# Mutating a minibinder against a bacterial pathogenicity locus protein

Target, a bacterial protein annotated as "Pathogenicity locus": MTERAEPPRSPRKRGAPDPLQTLPSVGPSLAADLRLLGVRTPEDLRGQDPQDLYDRLCALTGTRQDRCVLYCFRCAVHAASVPNPTPEEQLWWNWKDPLPPKRRSPGRVTRS

Starting binder: QSEDEREERRFRLQFANFEAMRDHFLEQRRNGNLSPEQARNLEERIERDFEWFRDEWERWRSR

Backbone model:
Amino acid sequence: MTERAEPPRSPRKRGAPDPLQTLPSVGPSLAADLRLLGVRTPEDLRGQDPQDLYDRLCALTGTRQDRCVLYCFRCAVHAASVPNPTPEEQLWWNWKDPLPPKRRSPGRVTRS
Amino acid sequence: QSEDEREERRFRLQFANFEAMRDHFLEQRRNGNLSPEQARNLEERIERDFEWFRDEWERWRSR
């Protein structure tokens, strides 16, 4: 007996990939949030305001979301909007400010 | 070859994103900034995302 009577426990299958989950910072959890907001593909994200996405998610769920969700929206919207985001632009913590991270050097993935 | 390197880099960046989210959650919990319900919900999100990432990474490596 399994307490997760959902899909099989070991779903290693190659099922159709979720196009939203090709975006940086977007896994199944954020993809579900985006779908609540009516966003189904990366193309749906182009032109959207990350702050508006965040505010609408908080309103729809009735719960203030963690601020890092806003940073992930900024990261994802940018990646959907430009052809070749830099490594730095693909890391959500670099999006605490509303503008894209500075472009200076090859990606640095660590911050201490 | 070059495309494989770019795709592997994308996986490494994505792992860093999920790892940073987990680290953020642990810090918020340690500092008492989450209600029990908030902590449970955030933990479930993180576990779901990591499980998904592991499966995607295994699939890519096996291709």

All structures and outcomes described here were computed, and none has been tested by experiment.

## 1. Binder position 13

Once phenylalanine was put in place of Leu13, in the binder's first helix, the predicted interaction with the target stayed about the same. The ring lay against target Pro87, Gln90 and Leu91, just as leucine had, so the extra hydrophobic bulk apparently added little. The starting design remained the baseline.

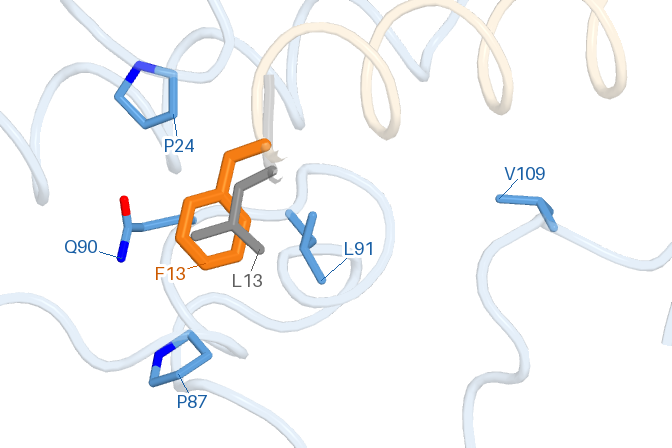
Phenylalanine (orange) in place of Leu13 (gray), with target residues including Pro87, Gln90 and Leu91 in blue. Here and below, any dashes link polar atoms that lie close in one sampled model; a bond that most other predictions lack is treated as absent in the text.

## 2. Binder positions 45, 48 and 59

In the mutant with tyrosine in place of Arg45, leucine in place of Arg48 and aspartate in place of Arg59, all in the second helix, predicted binding was weakened. Tyr45 lost the salt bridge to target Asp33 and only grazed Ser29. Leu48 gave up a hydrogen bond to target Ser29 and leaned on Arg9 instead. Asp59 formed a salt bridge with target Arg14, which apparently did not offset these losses. The baseline was kept.

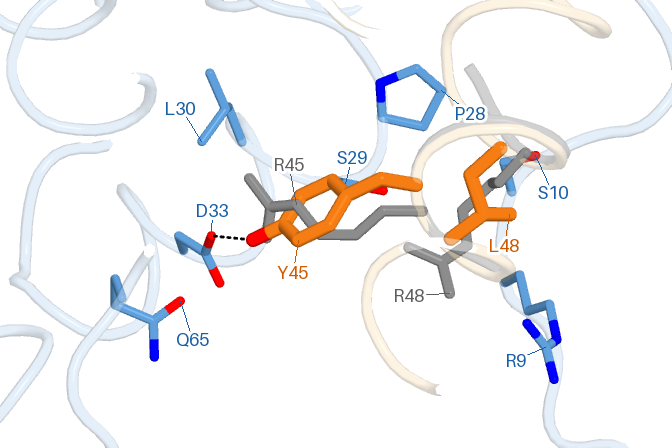
Tyrosine and leucine in place of Arg45 and Arg48, with target Arg9, Pro28, Ser29 and Asp33.

## 3. Binder positions 18, 20 and 49

Engineered into the baseline, glutamate in place of Phe18, leucine in place of Ala20 and lysine in place of Asp49 greatly loosened predicted binding. In the first helix, Glu18 lost the contact with target Gly27, while Leu20 still met target Trp92 and Trp93. In the second, Lys49 lacked aspartate's hydrogen bonds to target Ser29 and its backbone. Lysine cannot accept a hydrogen bond from a backbone NH, making it a plausible but unproven culprit. The mutant was dropped.

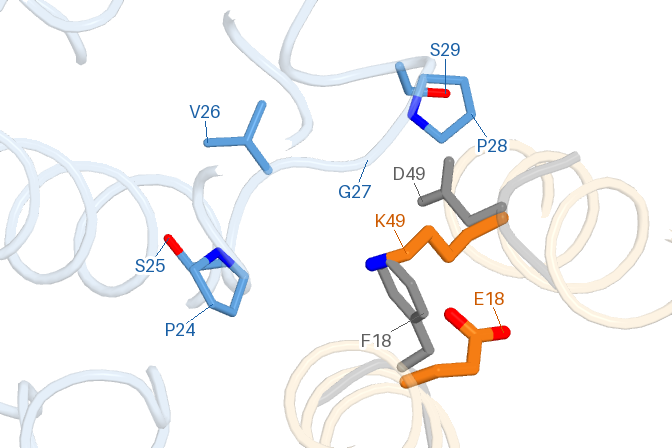
Lysine in place of Asp49 and glutamate in place of Phe18, with target Gly27, Pro28 and Ser29.

## 4. Binder position 17

Once histidine was put in place of Asn17, in the first helix, the predicted interaction was undermined. Asparagine's side chain had hydrogen-bonded to the backbone of target Gln90 and Trp92. Histidine kept the Gln90 bond and its own main-chain bond to Trp92, but lost the side-chain bond to Trp92 and the contact with Leu91. Binder Leu13 also left target Pro87 and Leu91, suggesting that the rigid ring fitted poorly. Asn17 was retained.

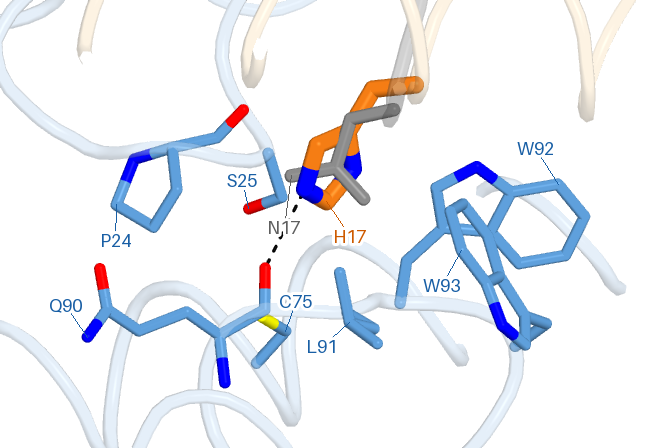
Histidine in place of Asn17, with target Ser25, Gln90, Leu91 and Trp92.

## 5. Binder position 24

In the mutant with arginine in place of His24, later in the first helix, predicted binding was preserved. A hydrogen bond to target Asp66 became a salt bridge, and the contact with Cys68 persisted. Arginine also brought positive charge near target Lys96, which may have cancelled any benefit. The baseline did not change.

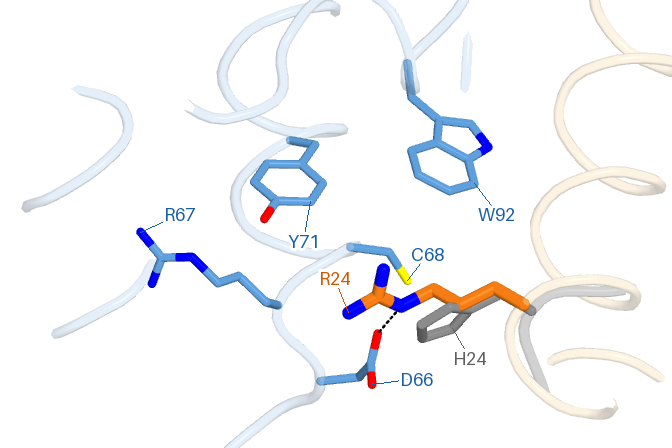
Arginine in place of His24, with target Asp66, Cys68 and Trp92.

## 6. Binder position 48

Engineered into the second helix, lysine in place of Arg48 left predicted binding about level. Lysine kept the positive charge and the contact with target Pro28, but not the hydrogen bond to Ser29. That bond therefore seemed dispensable. Arg48 stayed in the baseline.

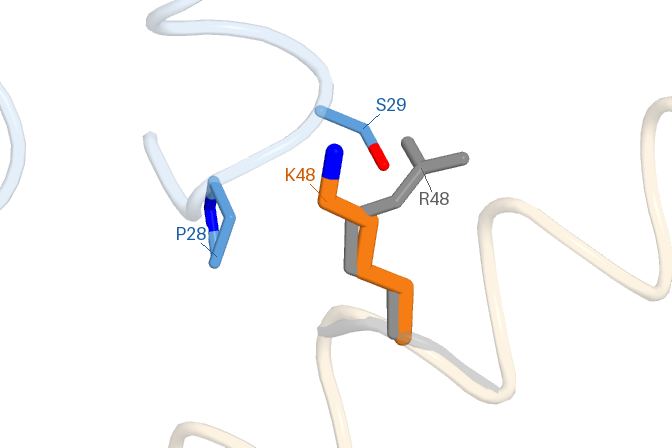
Lysine in place of Arg48, with target Pro28 and Ser29.

## 7. Binder positions 14, 17 and 58

Once leucine was put in place of Gln14, glutamine in place of Asn17 and tryptophan in place of Glu58, the modelled interaction was much as before. In the first helix, Leu14 rested against target Ser25, unable to make glutamine's hydrogen bonds to the backbone of Leu23, Ser25 and Val26. Gln17, still an amide, kept the bonds to target Gln90 and Trp92 and also reached Trp93. Position 58, in the second helix, had no lasting contact either way. Gains and losses may have balanced, and none of the mutations was kept.

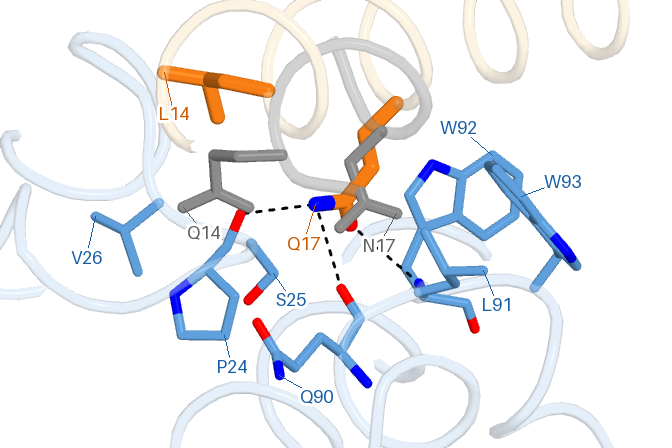
Glutamine in place of Asn17 and leucine in place of Gln14, with target Ser25, Val26, Gln90 and Trp92.

## 8. Binder position 55

In the mutant with glutamate in place of Asp55, predicted binding was essentially unchanged. Neither acid engaged the target steadily from this second-helix site, so the longer side chain presumably had nothing to offer. The baseline stood.

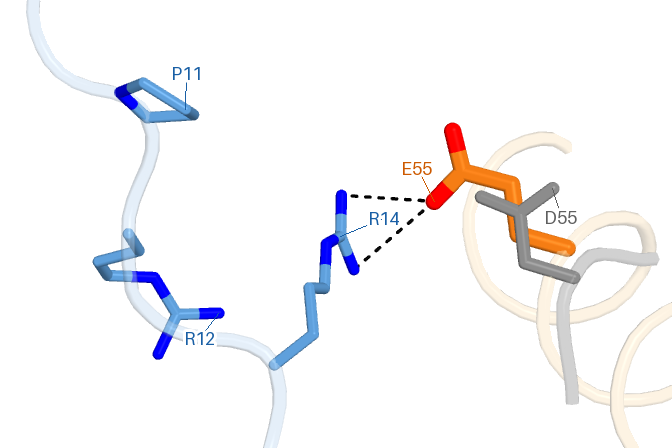
Glutamate in place of Asp55, with target Pro11, Arg12 and Arg14.

## 9. Binder position 59

Engineered into the end of the second helix, alanine in place of Arg59 preserved predicted binding. Arginine had lain against target Arg14, whereas alanine had no regular partner. That contact between like-charged residues appeared to be worth little. The baseline kept Arg59.

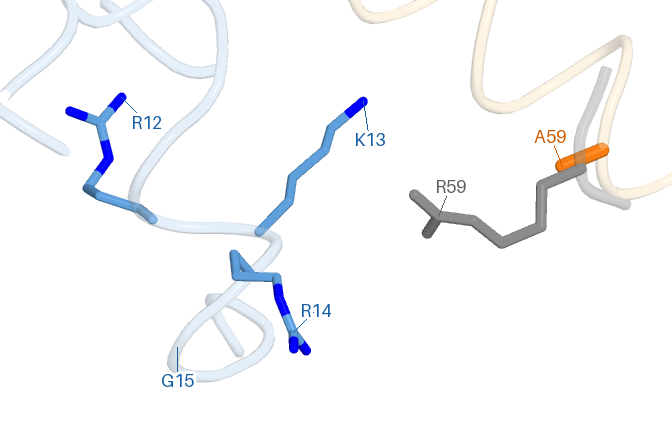
Alanine in place of Arg59, with target Lys13 and Arg14.

## 10. Binder positions 17, 20 and 52

Once leucine was put in place of Asn17, tryptophan in place of Ala20 and isoleucine in place of Trp52, the predicted interaction was severely undermined. The binder could not be placed reliably, so its new contacts were unknown. Leucine could not supply Asn17's side-chain hydrogen bonds, and tryptophan may have crowded target Trp92 and Trp93. In the second helix, isoleucine could not reproduce Trp52's hydrogen bond to target Gln21. Any of these could have contributed, and the mutant was discarded.

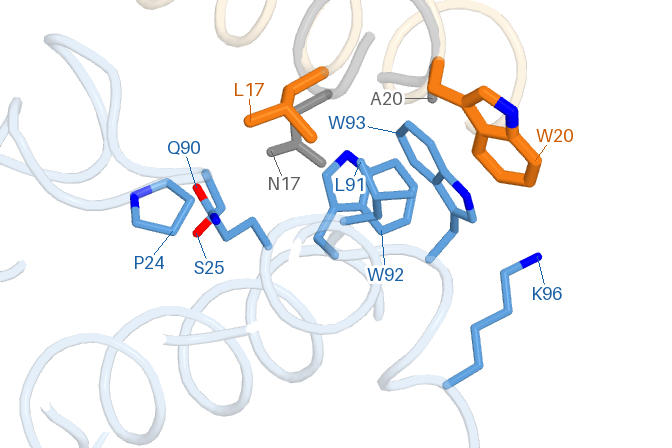
Leucine in place of Asn17 and tryptophan in place of Ala20, with target Gln90, Trp92 and Trp93.

## 11. Binder position 45

In the mutant with glutamine in place of Arg45, predicted binding was weakened. This second-helix residue still touched target Ser29, but lost its main-chain hydrogen bond there and its salt bridge to Asp33. As a lone mutation, it suggested that the site favored a long, positive side chain, consistent with the tyrosine in mutant 2. Arg45 was retained.

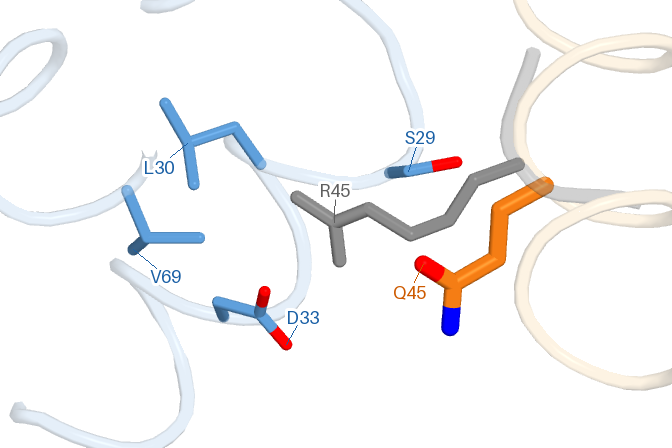
Glutamine in place of Arg45, with target Ser29 and Asp33.

## 12. Binder position 18

Engineered into the first helix, valine in place of Phe18 tightened predicted binding. Phenylalanine had touched target Gly27, whereas valine made no steady contact. The binder shifted: Leu13 met target Pro24, Asn17 hydrogen-bonded to that proline's backbone, and Gln14 traded the target backbone at Leu23 and Ser25 for that at Gln21. Removing the ring may have allowed better seating, but similar rearrangements in mutants 1 and 3 left the gain poorly explained. This mutant became the baseline.

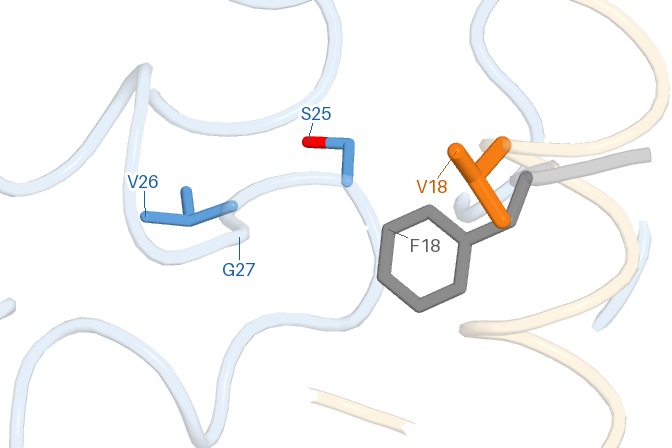
Valine in place of Phe18, with target Ser25, Val26 and Gly27.

## 13. Binder position 22

Once tryptophan was put in place of Arg22, the predicted interaction matched that of the new baseline. Neither side chain held on to the target from this first-helix position. The binder moved and its Arg45 lost the main-chain bond to target Ser29, at no evident cost. The mutation was not kept.

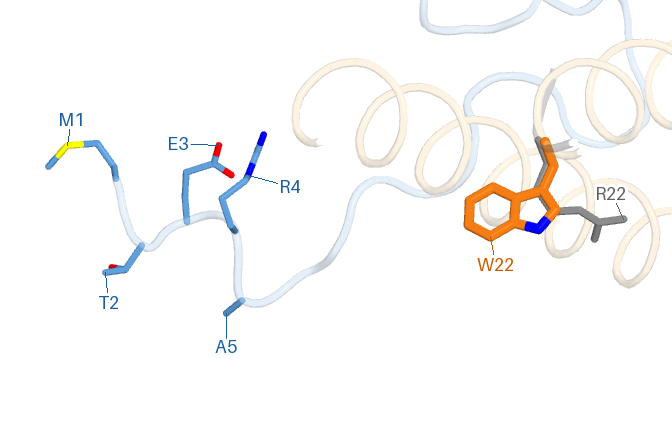
Tryptophan in place of Arg22, with target Met1 through Ala5.

## 14. Binder position 19

In the mutant with methionine in place of Glu19, also in the first helix, computed binding was preserved. Neither residue had a stable target partner, which probably made the lost charge unimportant. As the pose shifted, binder Arg48 regained a contact with target Pro28 and binder Phe53 left target Gly27. The baseline was unchanged.

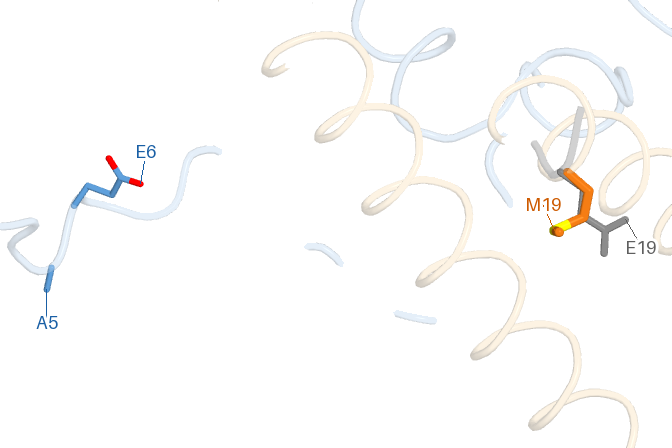
Methionine in place of Glu19, with target Ala5 and Glu6.

## 15. Binder position 58

Engineered into the second helix, isoleucine in place of Glu58 made little difference to predicted binding. The pose shifted, but like tryptophan earlier, isoleucine found no target surface against which to bury itself. Glu58 was retained.

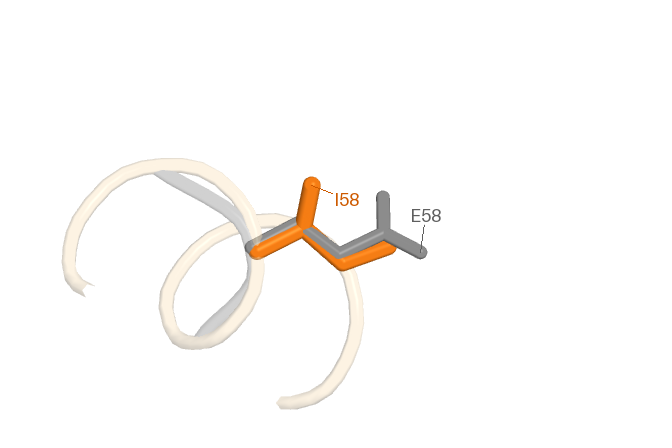
Isoleucine in place of Glu58, with the old binder overlaid on the new pose and no target residue near enough to draw.

## 16. Binder positions 10, 17 and 53

Once histidine was put in place of Arg10, serine in place of Asn17 and tryptophan in place of Phe53, the predicted interaction was strengthened. In the first helix, Arg10 had only brushed target Thr22 and Pro24, whereas His10 rested on Thr22 and hydrogen-bonded to the Gln21 backbone. Ser17 kept only the main-chain bond to target Trp92. In the second helix, Trp53 covered target Gly27 and Pro28, as phenylalanine had, and its larger ring also reached Gln21.

The binder shifted, and its Gln14 gained bonds to the backbone of target Leu23 and Val26. A closer fit along this stretch may have outweighed the contacts lost at position 17, although no single mutation could be credited. All three entered the baseline.

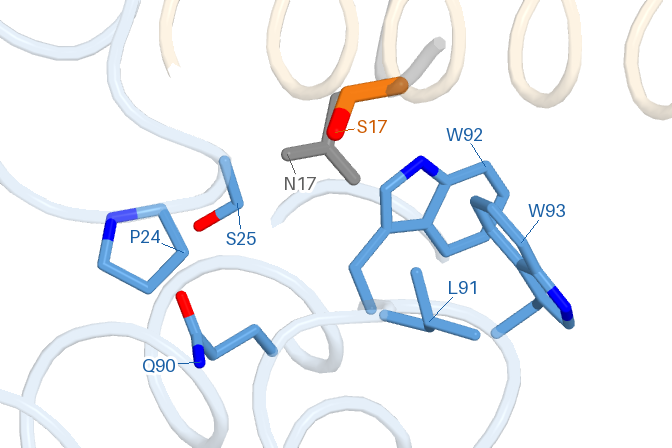
Serine in place of Asn17, with target Pro24, Ser25, Gln90 and Trp92.

## 17. Binder positions 48, 49 and 53

In the mutant with threonine in place of both Arg48 and Asp49 and glutamine in place of Trp53, all in the second helix, predicted binding was greatly weakened. Both threonines touched target Pro28, but neither hydrogen-bonded to Ser29. Gln53 lost the ring's contacts with target Gln21, Gly27 and Pro28. Since Arg48's bond had seemed dispensable earlier, positions 49 and 53 were the likelier causes. The baseline was kept.

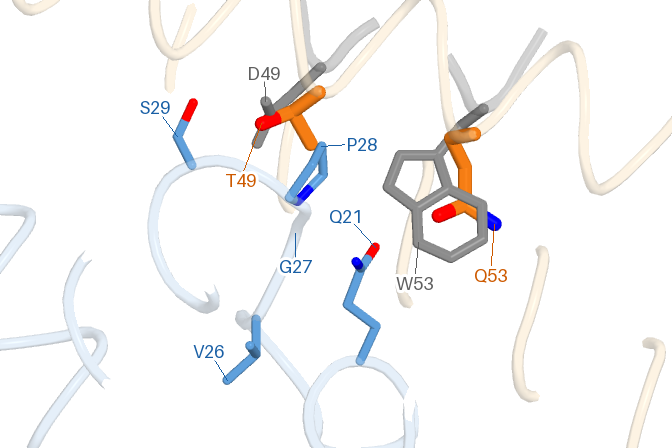
Threonine in place of Asp49 and glutamine in place of Trp53, with target Gln21, Gly27, Pro28 and Ser29.

## 18. Binder positions 13, 48 and 59

Engineered into the baseline, glutamate in place of Leu13, aspartate in place of Arg48 and tryptophan in place of Arg59 loosened predicted binding. Glu13 lost leucine's contacts with target Pro24 and Gln90, and nearby binder His10 let go of target Gln21 and Thr22. In the second helix, Asp48 only skimmed target Ser29, while Trp59 gained a contact with target Arg14. Putting charge at a hydrophobic contact may have unsettled the first helix, though this was not tested alone. The mutant was dropped.

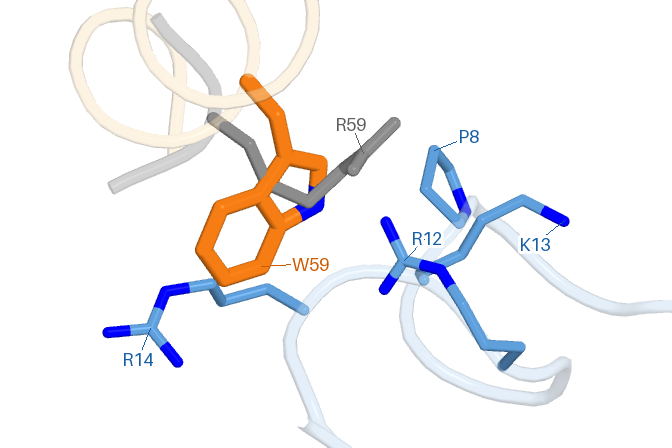
Tryptophan in place of Arg59, with target Arg12, Lys13 and Arg14.

## 19. Binder position 34

Once aspartate was put in place of Leu34, in the loop between the helices, the predicted interaction stayed about the same. Leucine had made only glancing contact with target Asp66, and aspartate placed a like charge near it. Any repulsion may have been offset by new contacts of binder Gln38 with target Arg64 and binder Leu42 with target Cys68. The mutation was not adopted.

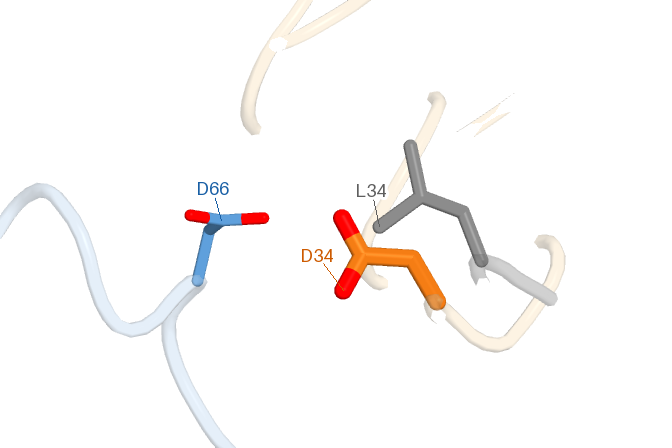
Aspartate in place of Leu34, with target Asp66.

## The final design

Mutant 16 was the best overall, with a confidently modelled interface and stronger predicted binding than the starting design. It carried histidine in place of Arg10, serine in place of Asn17, valine in place of Phe18 and tryptophan in place of Phe53.

Final binder: QSEDEREERHFRLQFASVEAMRDHFLEQRRNGNLSPEQARNLEERIERDFEWWRDEWERWRSR

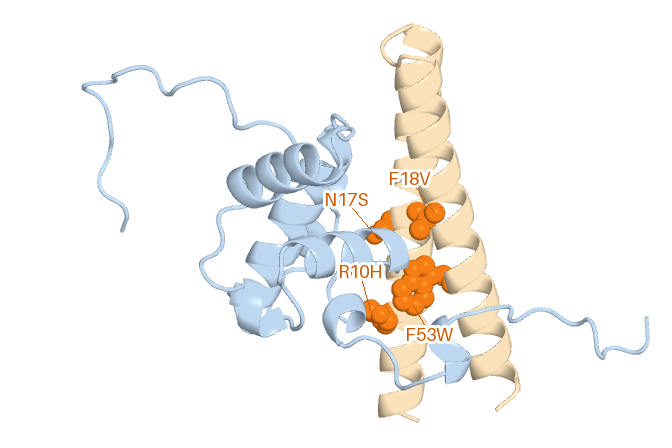
The final complex, with the target pale blue, the binder pale orange and the side chains that differ from the start as orange spheres.

## What the predictions favored against this target

On the binder's second helix, the predictions favored Arg45 opposite target Asp33, the clearest single-residue preference for a direct contact. They also favored Asp49 hydrogen-bonding to target Ser29, and aromatic rings at 52 and 53 against target Gln21 and Pro28, although the evidence for these came from combined mutations.

On the first helix, the favored design offered hydrogen bonds to the target backbone from His10 and Gln14, a hydrophobic residue at 13, and a small Ala20 against target Trp92 and Trp93. Histidine or arginine at 24 suited target Asp66. Valine was preferred to phenylalanine at 18. Serine, asparagine and glutamine at 17 all appeared in designs that held or improved predicted binding, whereas histidine weakened it.

The predictions argued against removing the charge at 45 and, less directly, against replacing Asp49, stripping the rings from 52 or 53, enlarging Ala20 or putting an acid at 13. Single mutations at binder positions 19, 22, 34, 55, 58 and 59 offered no predicted gain.